Q: What is the target, and where is the site?

A: It is a bacterial XRE family transcriptional regulator. The site spans helices and adjoining loops, mixing charged and nonpolar residues. All structures and binding effects here are computed rather than measured, and may be mistaken.

Q: Here is the target: MPSKPKPLQEIVAENVRRERTSLGISQEEFAARCGYHRTYIGAIERAERNITLSTLEALAAALKLDIKELLVRHD

And the starting antibody Fv: VH: QVQLQQWGAGLLKPSETLSLTCAVYGVSRGGFVWYWIRQPPGKGLEWIGEILALGMVFYNPSLKSRVTISVDTSKNQFSLKLSSVTAADTAVYYCARMEMRKKKKRNPNYDIWGQGTMVTVSS VL: DIQMTQSPSSLSASVGDRVTITCRASQSNKHNGNWYQQKPGKAPKLLIYAKKSRYSGVPSRFSGSGSGTDFTLTISSLQPEDFATYYCQQLLFFDFTFGQGTKLEIK

In silico complex, binder last:
């Protein structure tokens, strides 16, 4: 049986975590700069939140990353 | 090719509001961040704030209470307002654009700067 | 808050010299670390991004290096057009943090 593609929440979660950790930034540091509580960033990175487009744009901006890069599958 | 041109009043009295506009010329696709940066005479560069094309803004905390950055996407313009100016706000003000990072792109991102506007706050 | 300490604040050198300017950030950042050149009356120009990468059109005599919180700009053989002020810069989150600048003057 063909595998199911990952849900978009999981793709975003994985991309945010990967890009944040590649910059050496803690979840707490990242959350503070985005104006969010650290637990919210943690929930996003665990794919536990269905975020708004405004939140997606803020995360991409904090990473200085084109927003579409948070949506790209990297399997 | 993309160019930035900026304008606004360059001589202000204390307590007035500084107002500058930056226009984007040339074909520009999304994925950019727009910046205001200033430089007092003989001193270093200070970031003021940034805005995304969809209107999300981020400000230098030291200026946040007095600064507003906005975008008019229909005119490809973004603006800076800095309220309650003093002599300490005398500086050259630059607008700038930075392309957002793209993982698969081999070419370097472009930084594009406006020509600068000297703003003097009289005593 | 991220603080950038740039050294030296000024430097006198001769054409042909090798010069090194250093910048120290209060926090480590693997991917950030830019160098700008500014001449009087002109906007800054990007020289080096991501600590080591030369921007398009920048002469090969300019190089960047760095690890951890420290990164450097080196000009291997100084030319007359290189006399300018140099700024390090770190992009972290929404903040642009600049060093205070290094004025490079002809001896």
């Amino acid at each position: 049986m063909p595998s199911k593609p990952k849900p978009l929440q999981e793709i975003v979660a994985e991309n945010v975590r990967r890009e944040r950790t590649s910059l050496g930034i803690s979840q707490e540091e990242f959350a503070a700069r985005c104006g969010y509580h650290r637990t919210y960033i943690g929930a996003i990175e665990r794919a536990e939140r269905n975020i708004t487009l405004s939140t997606l744009e803020a995360l991409a901006a904090a990473l200085k990353l084109d927003i579409k890069e948070l949506l790209v599958r990297h399997d | 090719q993309v160019q930035l041109q900026q304008w606004g009043a360059g001589l202000l009295k204390p307590s007035e509001t500084l107002s500058l506009t930056c226009a984007v010329y040339g074909v520009s696709r999304g994925g950019f961040v727009w910046y205001w940066i200033r430089q007092p005479p003989g001193k270093g560069l200070e970031w003021i704030g940034e805005i995304l094309a969809l209107g999300m803004v981020f400000y230098n905390p030291s200026l946040k209470s007095r600064v507003t950055i906005s975008v008019d996407t229909s005119k490809n313009q973004f603006s800076l307002k800095l309220s309650s100016v003093t002599a300490a706000d005398t500086a050259v003000y630059y607008c700038a654009r930075m392309e957002m990072r793209k993982k698969k792109k081999r070419n370097p991102n472009y930084d594009i700067w406006g020509q600068g506007t000297m703003v003097t706050v009289s005593s | 808050d991220i603080q950038m300490t740039q050294s030296p604040s000024s430097l006198s050198a001769s054409v042909g010299d090798r010069v090194t300017i250093t910048c120290r950030a209060s926090q480590s950042n693997k991917h950030n670390g830019n160098w700008y050149q500014q001449k009087p009356g002109k906007a800054p120009k990007l020289l080096i991004y991501a600590k080591k990468s030369r921007y398009s059109g920048v002469p090969s005599r300019f190089s960047g290096s760095g690890s951890g919180t420290d990164f450097t700009l080196t000009i291997s053989s100084l030319q007359p057009e290189d006399f300018a002020t140099y700024y390090c810069q770190q992009l972290l989150f929404f903040d642009f943090t600049f060093g205070q600048g290094t004025k490079l003057e002809i001896k």

How are residues named?

A: Numbering is sequential along each chain. Antibody residues are marked heavy or light; all others are the target's. The baseline is the best design so far.

Q: The first trial makes heavy K to R at position 103 and light N to F at position 32. What happens?

A: The lysine forms a salt bridge with E19; the asparagine has no stable contact. The pair ranks higher and becomes the baseline. The arginine meets H74, near the like-charged R18. The phenylalanine rests against L23 and K64, plausibly burying more nonpolar surface.

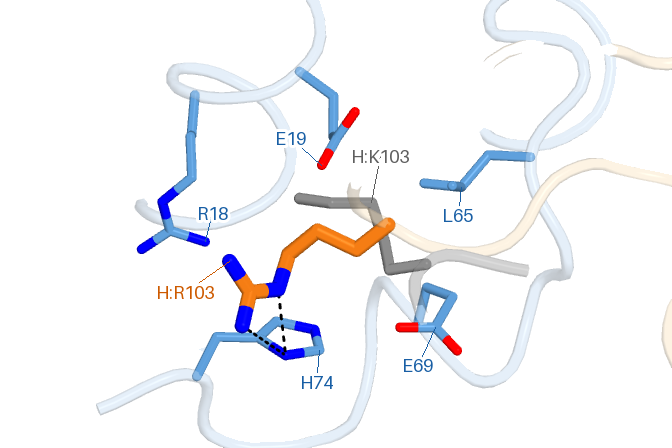
Heavy K to R at position 103 near R18, E19 and H74, with the old side chain gray, the new orange and the target blue. Each close-up shows one of several predicted models, with close polar atoms joined by dashes; the description keeps to bonds found in a majority of the models.

Q: What about heavy G to S at position 30, heavy K to T at 102 and light F to R at 93?

A: The glycine grazes D66, the lysine pairs with it, and the phenylalanine lies against I25, E29, F30, R33 and A62. Predicted binding is little changed, so the baseline stays. In a shifted pose, the arginine's salt bridge with E29 may offset the one lost with D66.

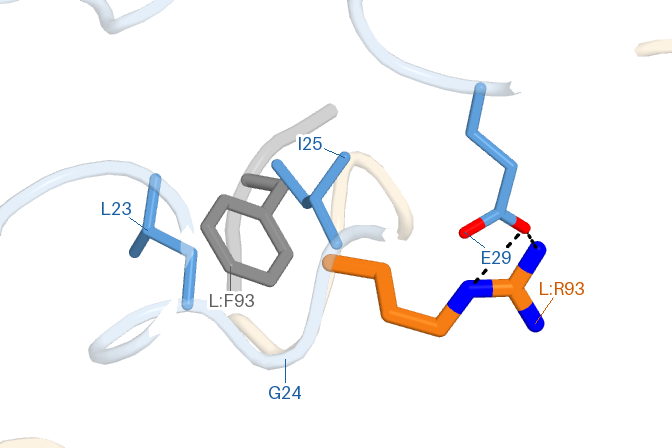
Light F to R at position 93, overlaid near L23 and E29.

Q: Heavy L to V at position 52, with light F to W at 94?

A: The leucine touches E57 and A61; the phenylalanine, R33, C34, A61 and A62. The variant ranks about level and is dropped. Valine keeps A61 and tryptophan meets I25, E29 and R33 as the pose moves, apparently an even trade.

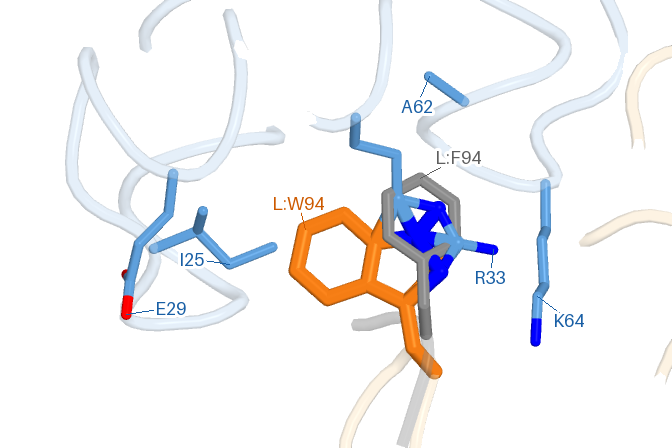
Light F to W at position 94, overlaid near I25, E29 and R33.

Q: And heavy R to D at position 103, with light F to D at 93?

A: The arginine touches H74, and the phenylalanine covers the patch around I25. This is expected to reduce affinity. Heavy D103 only grazes E69, while light D93 loses the ring's packing and probably repels nearby E29.

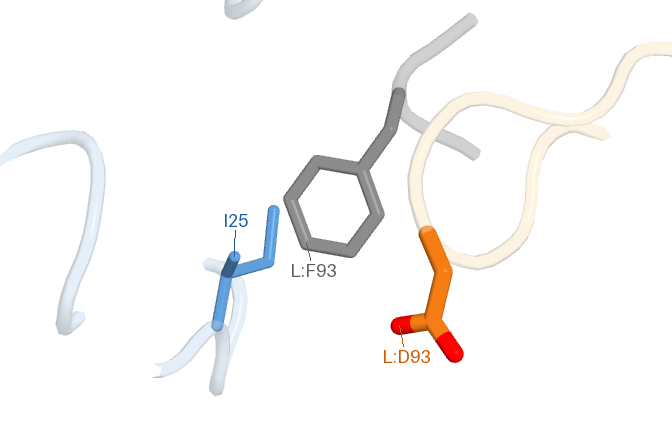
Light F to D at position 93, overlaid near I25.

Q: How do heavy L to I at position 52 and L to P at 54 fare?

A: Both leucines touch E57, the second also L53. The computed effect is neutral, and neither is kept. Isoleucine holds A61 and proline loses contact; new packing elsewhere in the shifted pose may compensate.

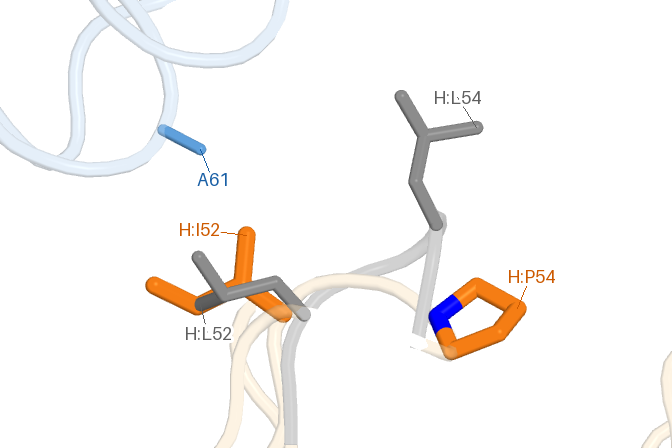
Heavy L to I at position 52 and L to P at 54, overlaid near A61.

Q: Heavy M to P at position 100 and P to N at 108?

A: The methionine lies along K64, L65 and D66; the proline touches K64. The pair is predicted to boost binding and joins the baseline. Heavy P100 keeps L65 and D66, the asparagine has no stable contact, and a shift pairs heavy E50 with R33. Relocating the rigid proline may reshape CDR-H3 helpfully.

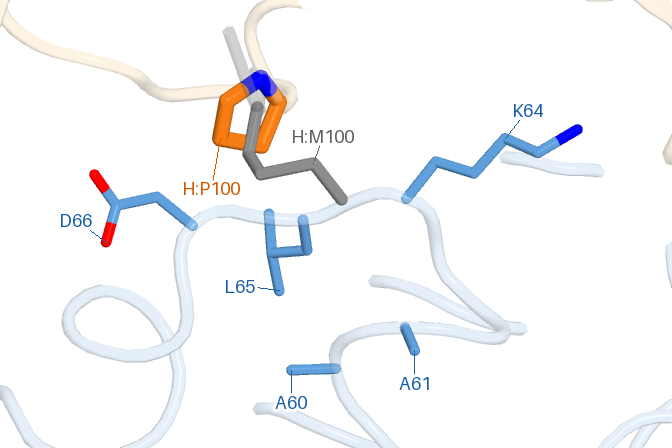
Heavy M to P at position 100, beside K64, L65 and D66.

Q: What of heavy F to N at position 58 and light F to T at 94?

A: Both rings touch R33, the light one also I25 and E29. Expected affinity is similar, so the baseline stands. Those contacts largely vanish, but light F93 reaches R33, perhaps filling in.

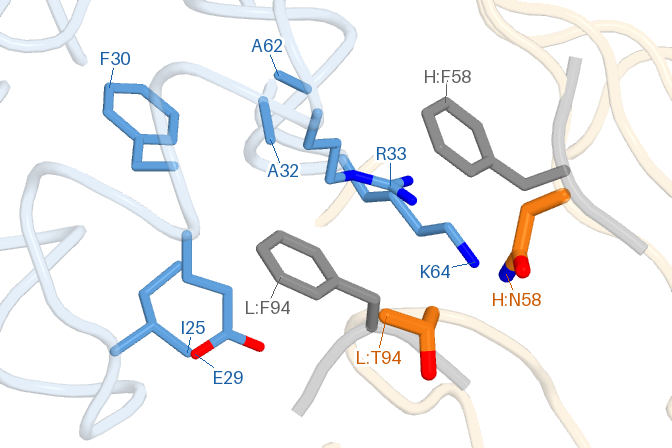
Light F to T at position 94 and heavy F to N at 58, near I25 and R33.

Q: Heavy Y to F at position 35, A to L at 53 and K to I at 104?

A: The tyrosine touches K64, the alanine skims E57, A58 and A61, and the lysine grazes E69. The set ranks lower. Leucine's backbone bonds to E57 and isoleucine reaches K68 and V72, but phenylalanine loses K64. The altered pose also separates heavy E50 from R33, a likely cost.

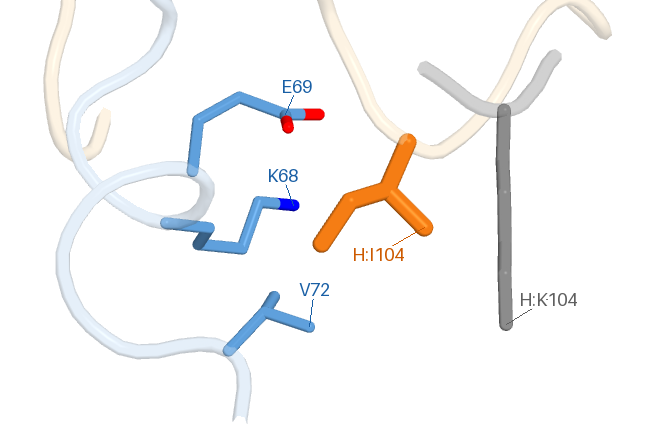
Heavy K to I at position 104, with K68, E69 and V72.

Q: Take heavy R to L at position 101 and light L to I at 91. What follows?

A: The arginine pairs with E19, touches L23 and hydrogen-bonds to the backbone of L63, K64 and D66; the leucine touches K64. This is expected to be a far weaker binder. The pose moves, and both new residues contact only K64. Losing the arginine's network is the likeliest cause.

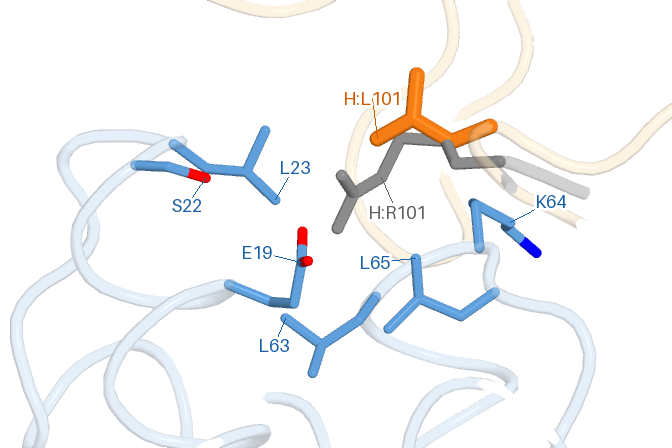
Heavy R to L at position 101, with E19, L63 and K64.

Q: Heavy Y to L at position 35, plus light L to F at 91?

A: Both original residues rest against K64. The change is computed to be highly unfavorable. Neither replacement keeps contact, suggesting that the lysine's long hydrocarbon stem needs closely fitted neighbors.

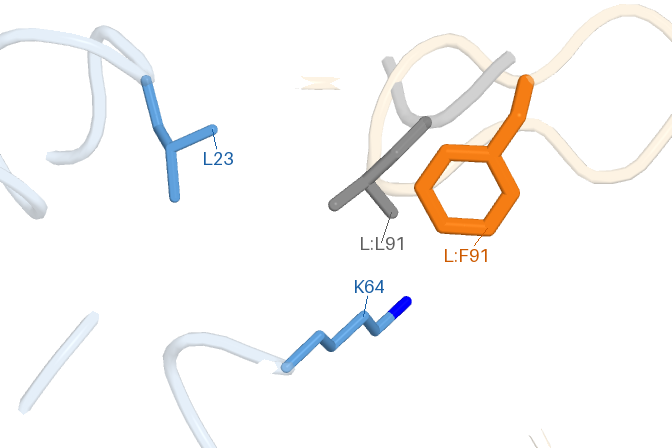
Light L to F at position 91, near L23 and K64.

Q: What if light L to F at position 91 accompanies heavy G to S at 31 and heavy L to E at 52?

A: Light L91 touches K64, the glycine grazes E57, and heavy L52 meets R33 and A62. The variant ranks far lower. No reliable pose emerges, so contacts cannot explain it.

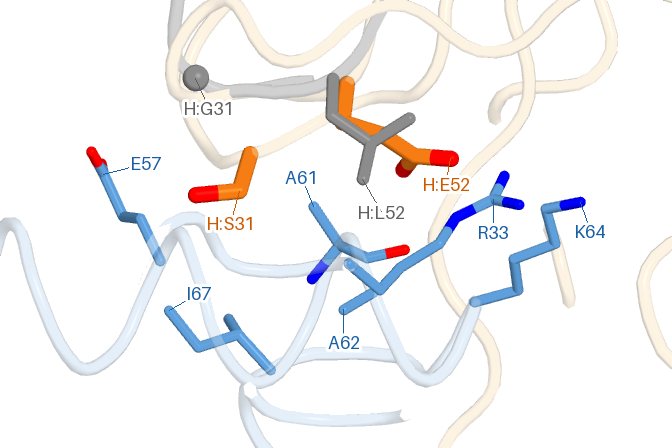
Heavy L to E at position 52 and G to S at 31, placed on the baseline pose near R33, E57 and A62.

Q: Heavy L to N at position 52, L to V at 54 and F to W at 58?

A: The first leucine touches R33 and A62, the second Y36 and A58, and the phenylalanine R33. These substitutions are predicted to diminish binding. Tryptophan keeps R33, but asparagine moves to A61 and valine to E57. The shift breaks heavy E50's bridge to R33, which may matter.

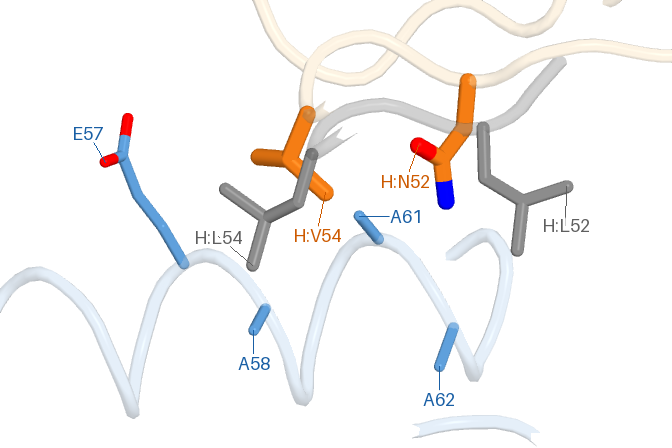
Heavy L to V at position 54 and L to N at 52, overlaid near E57 and A61.

Q: And light L to R at position 91 with F to D at 93?

A: The leucine touches K64, the phenylalanine I25. A weaker binder is expected. Arginine only brushes K64 and aspartate stays on I25; each charge probably suits its neighbor poorly.

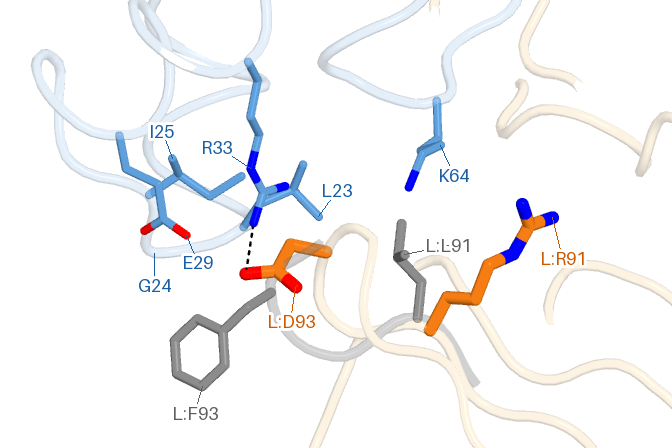
Light F to D at position 93 and L to R at 91, near I25 and K64.

Q: Heavy G to H at position 31 and P to Y at 100?

A: The glycine skims E57; the proline rests on L65 and D66. This is expected to reduce affinity sharply. Added bulk may be responsible, but there is no dependable pose to show it.

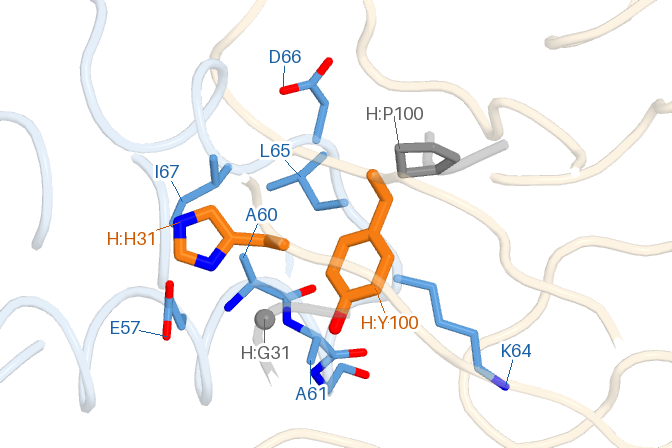
Heavy P to Y at position 100 and G to H at 31, placed on the baseline pose near E57, L65 and D66.

Q: How about light F to R at position 93, F to T at 94 and F to Y at 96?

A: The first ring touches I25, the second I25, E29 and R33, and the third K64. The trio is expected to enhance affinity and enters the baseline. Arginine pairs with E29 and bonds to G24's backbone, threonine hydrogen-bonds to R33, and tyrosine keeps K64. Adding polar bonds while still covering I25 probably helps. The first two substitutions appeared separately in neutral trials, so context seems important.

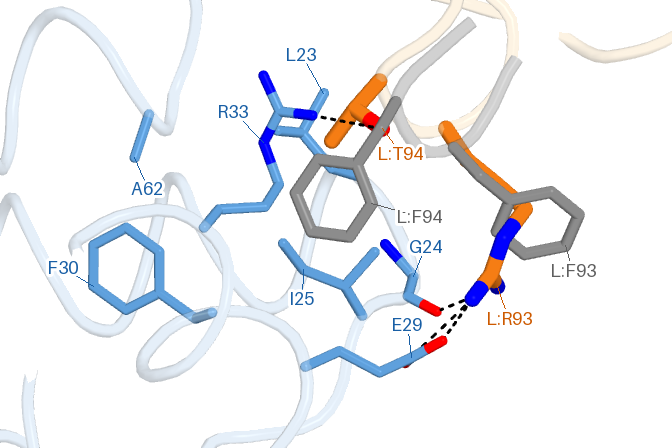
Light F to T at position 94 and F to R at 93, with G24, I25, E29 and R33.

Q: Heavy L to N at position 52, with light N to V at 29 and light H to Y at 31?

A: Only the leucine has stable contacts, with R33 and A62. The design ranks much lower. The pose shifts, asparagine merely grazes A61, and neither light replacement engages. Lost packing at heavy 52 is a plausible cause.

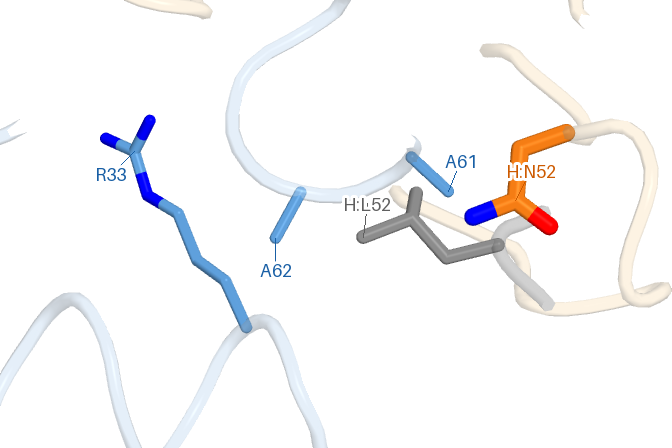
Heavy L to N at position 52, near R33, A61 and A62.

Q: Heavy G to P at position 31, V to A at 33 and N to Q at 108?

A: The glycine grazes E57, the valine touches A61, and the asparagine now hydrogen-bonds to D66. Binding is predicted to diminish greatly. No replacement holds a contact, and heavy Y35 and L52 lose packing too, suggesting wider loosening.

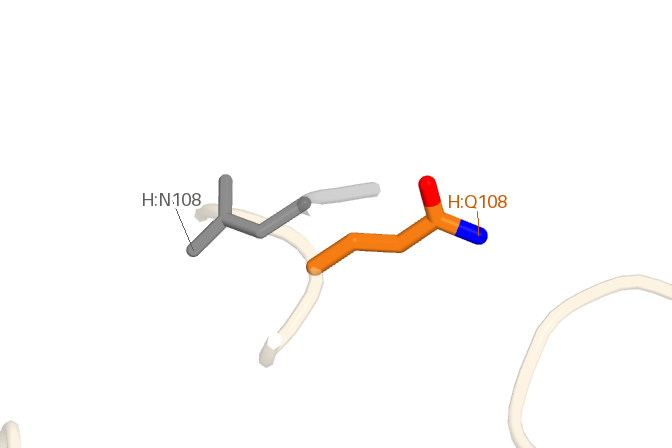
Heavy N to Q at position 108, overlaid with no target residue close enough to draw.

Q: And heavy V to Y at position 33 with L to F at 54?

A: The valine touches A61; the leucine, Y36 and A58. The pair is computed to be strongly unfavorable. Tyrosine finds no stable partner, phenylalanine meets E57, and heavy E50 and L52 lose R33. The rings may be too large here.

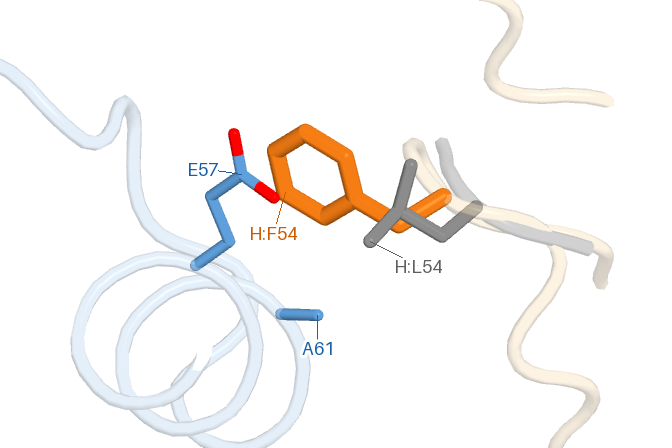
Heavy L to F at position 54, overlaid near E57 and A61.

Q: Which design is best overall?

A: It carries heavy P100, R103 and N108 with light F32, R93, T94 and Y96. It ranks far higher than the start, with moderate confidence in its predicted interface.

Its sequence is: VH: QVQLQQWGAGLLKPSETLSLTCAVYGVSRGGFVWYWIRQPPGKGLEWIGEILALGMVFYNPSLKSRVTISVDTSKNQFSLKLSSVTAADTAVYYCARMEPRKRKKRNNNYDIWGQGTMVTVSS VL: DIQMTQSPSSLSASVGDRVTITCRASQSNKHFGNWYQQKPGKAPKLLIYAKKSRYSGVPSRFSGSGSGTDFTLTISSLQPEDFATYYCQQLLRTDYTFGQGTKLEIK

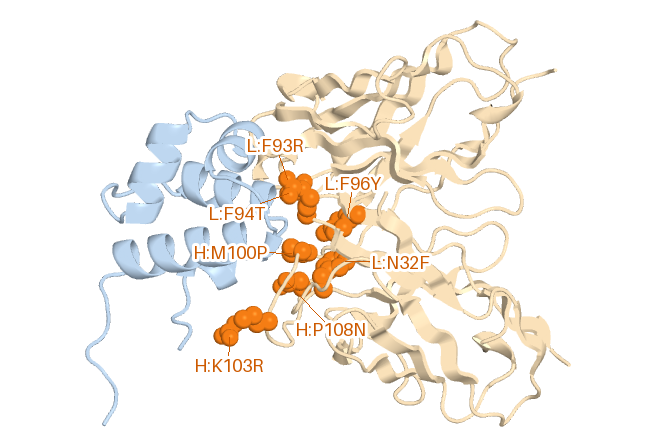
The final complex, with the target pale blue, the antibody pale orange and substituted side chains as orange spheres.

Q: What does this target want from a binder?

A: Substitutions came in groups, so individual roles are inferred. The predictions favor arginine at heavy 101 for E19 and the backbone around K64, with proline at heavy 100 and asparagine at heavy 108 beside D66. They favor tyrosines at heavy 35 and light 96 against K64, and an acid at heavy 50 bridging K64 and R33. Aliphatic side chains suit heavy 33, 52 and 54, facing A58, A61 and A62, and also light 91. Arginine and threonine at light 93 and 94 complement E29 and R33.

The predictions argue against losing heavy R101, and against aspartate at light 93, polar residues at heavy 52, rings at heavy 33 or light 91, and replacing heavy G31 or Y35.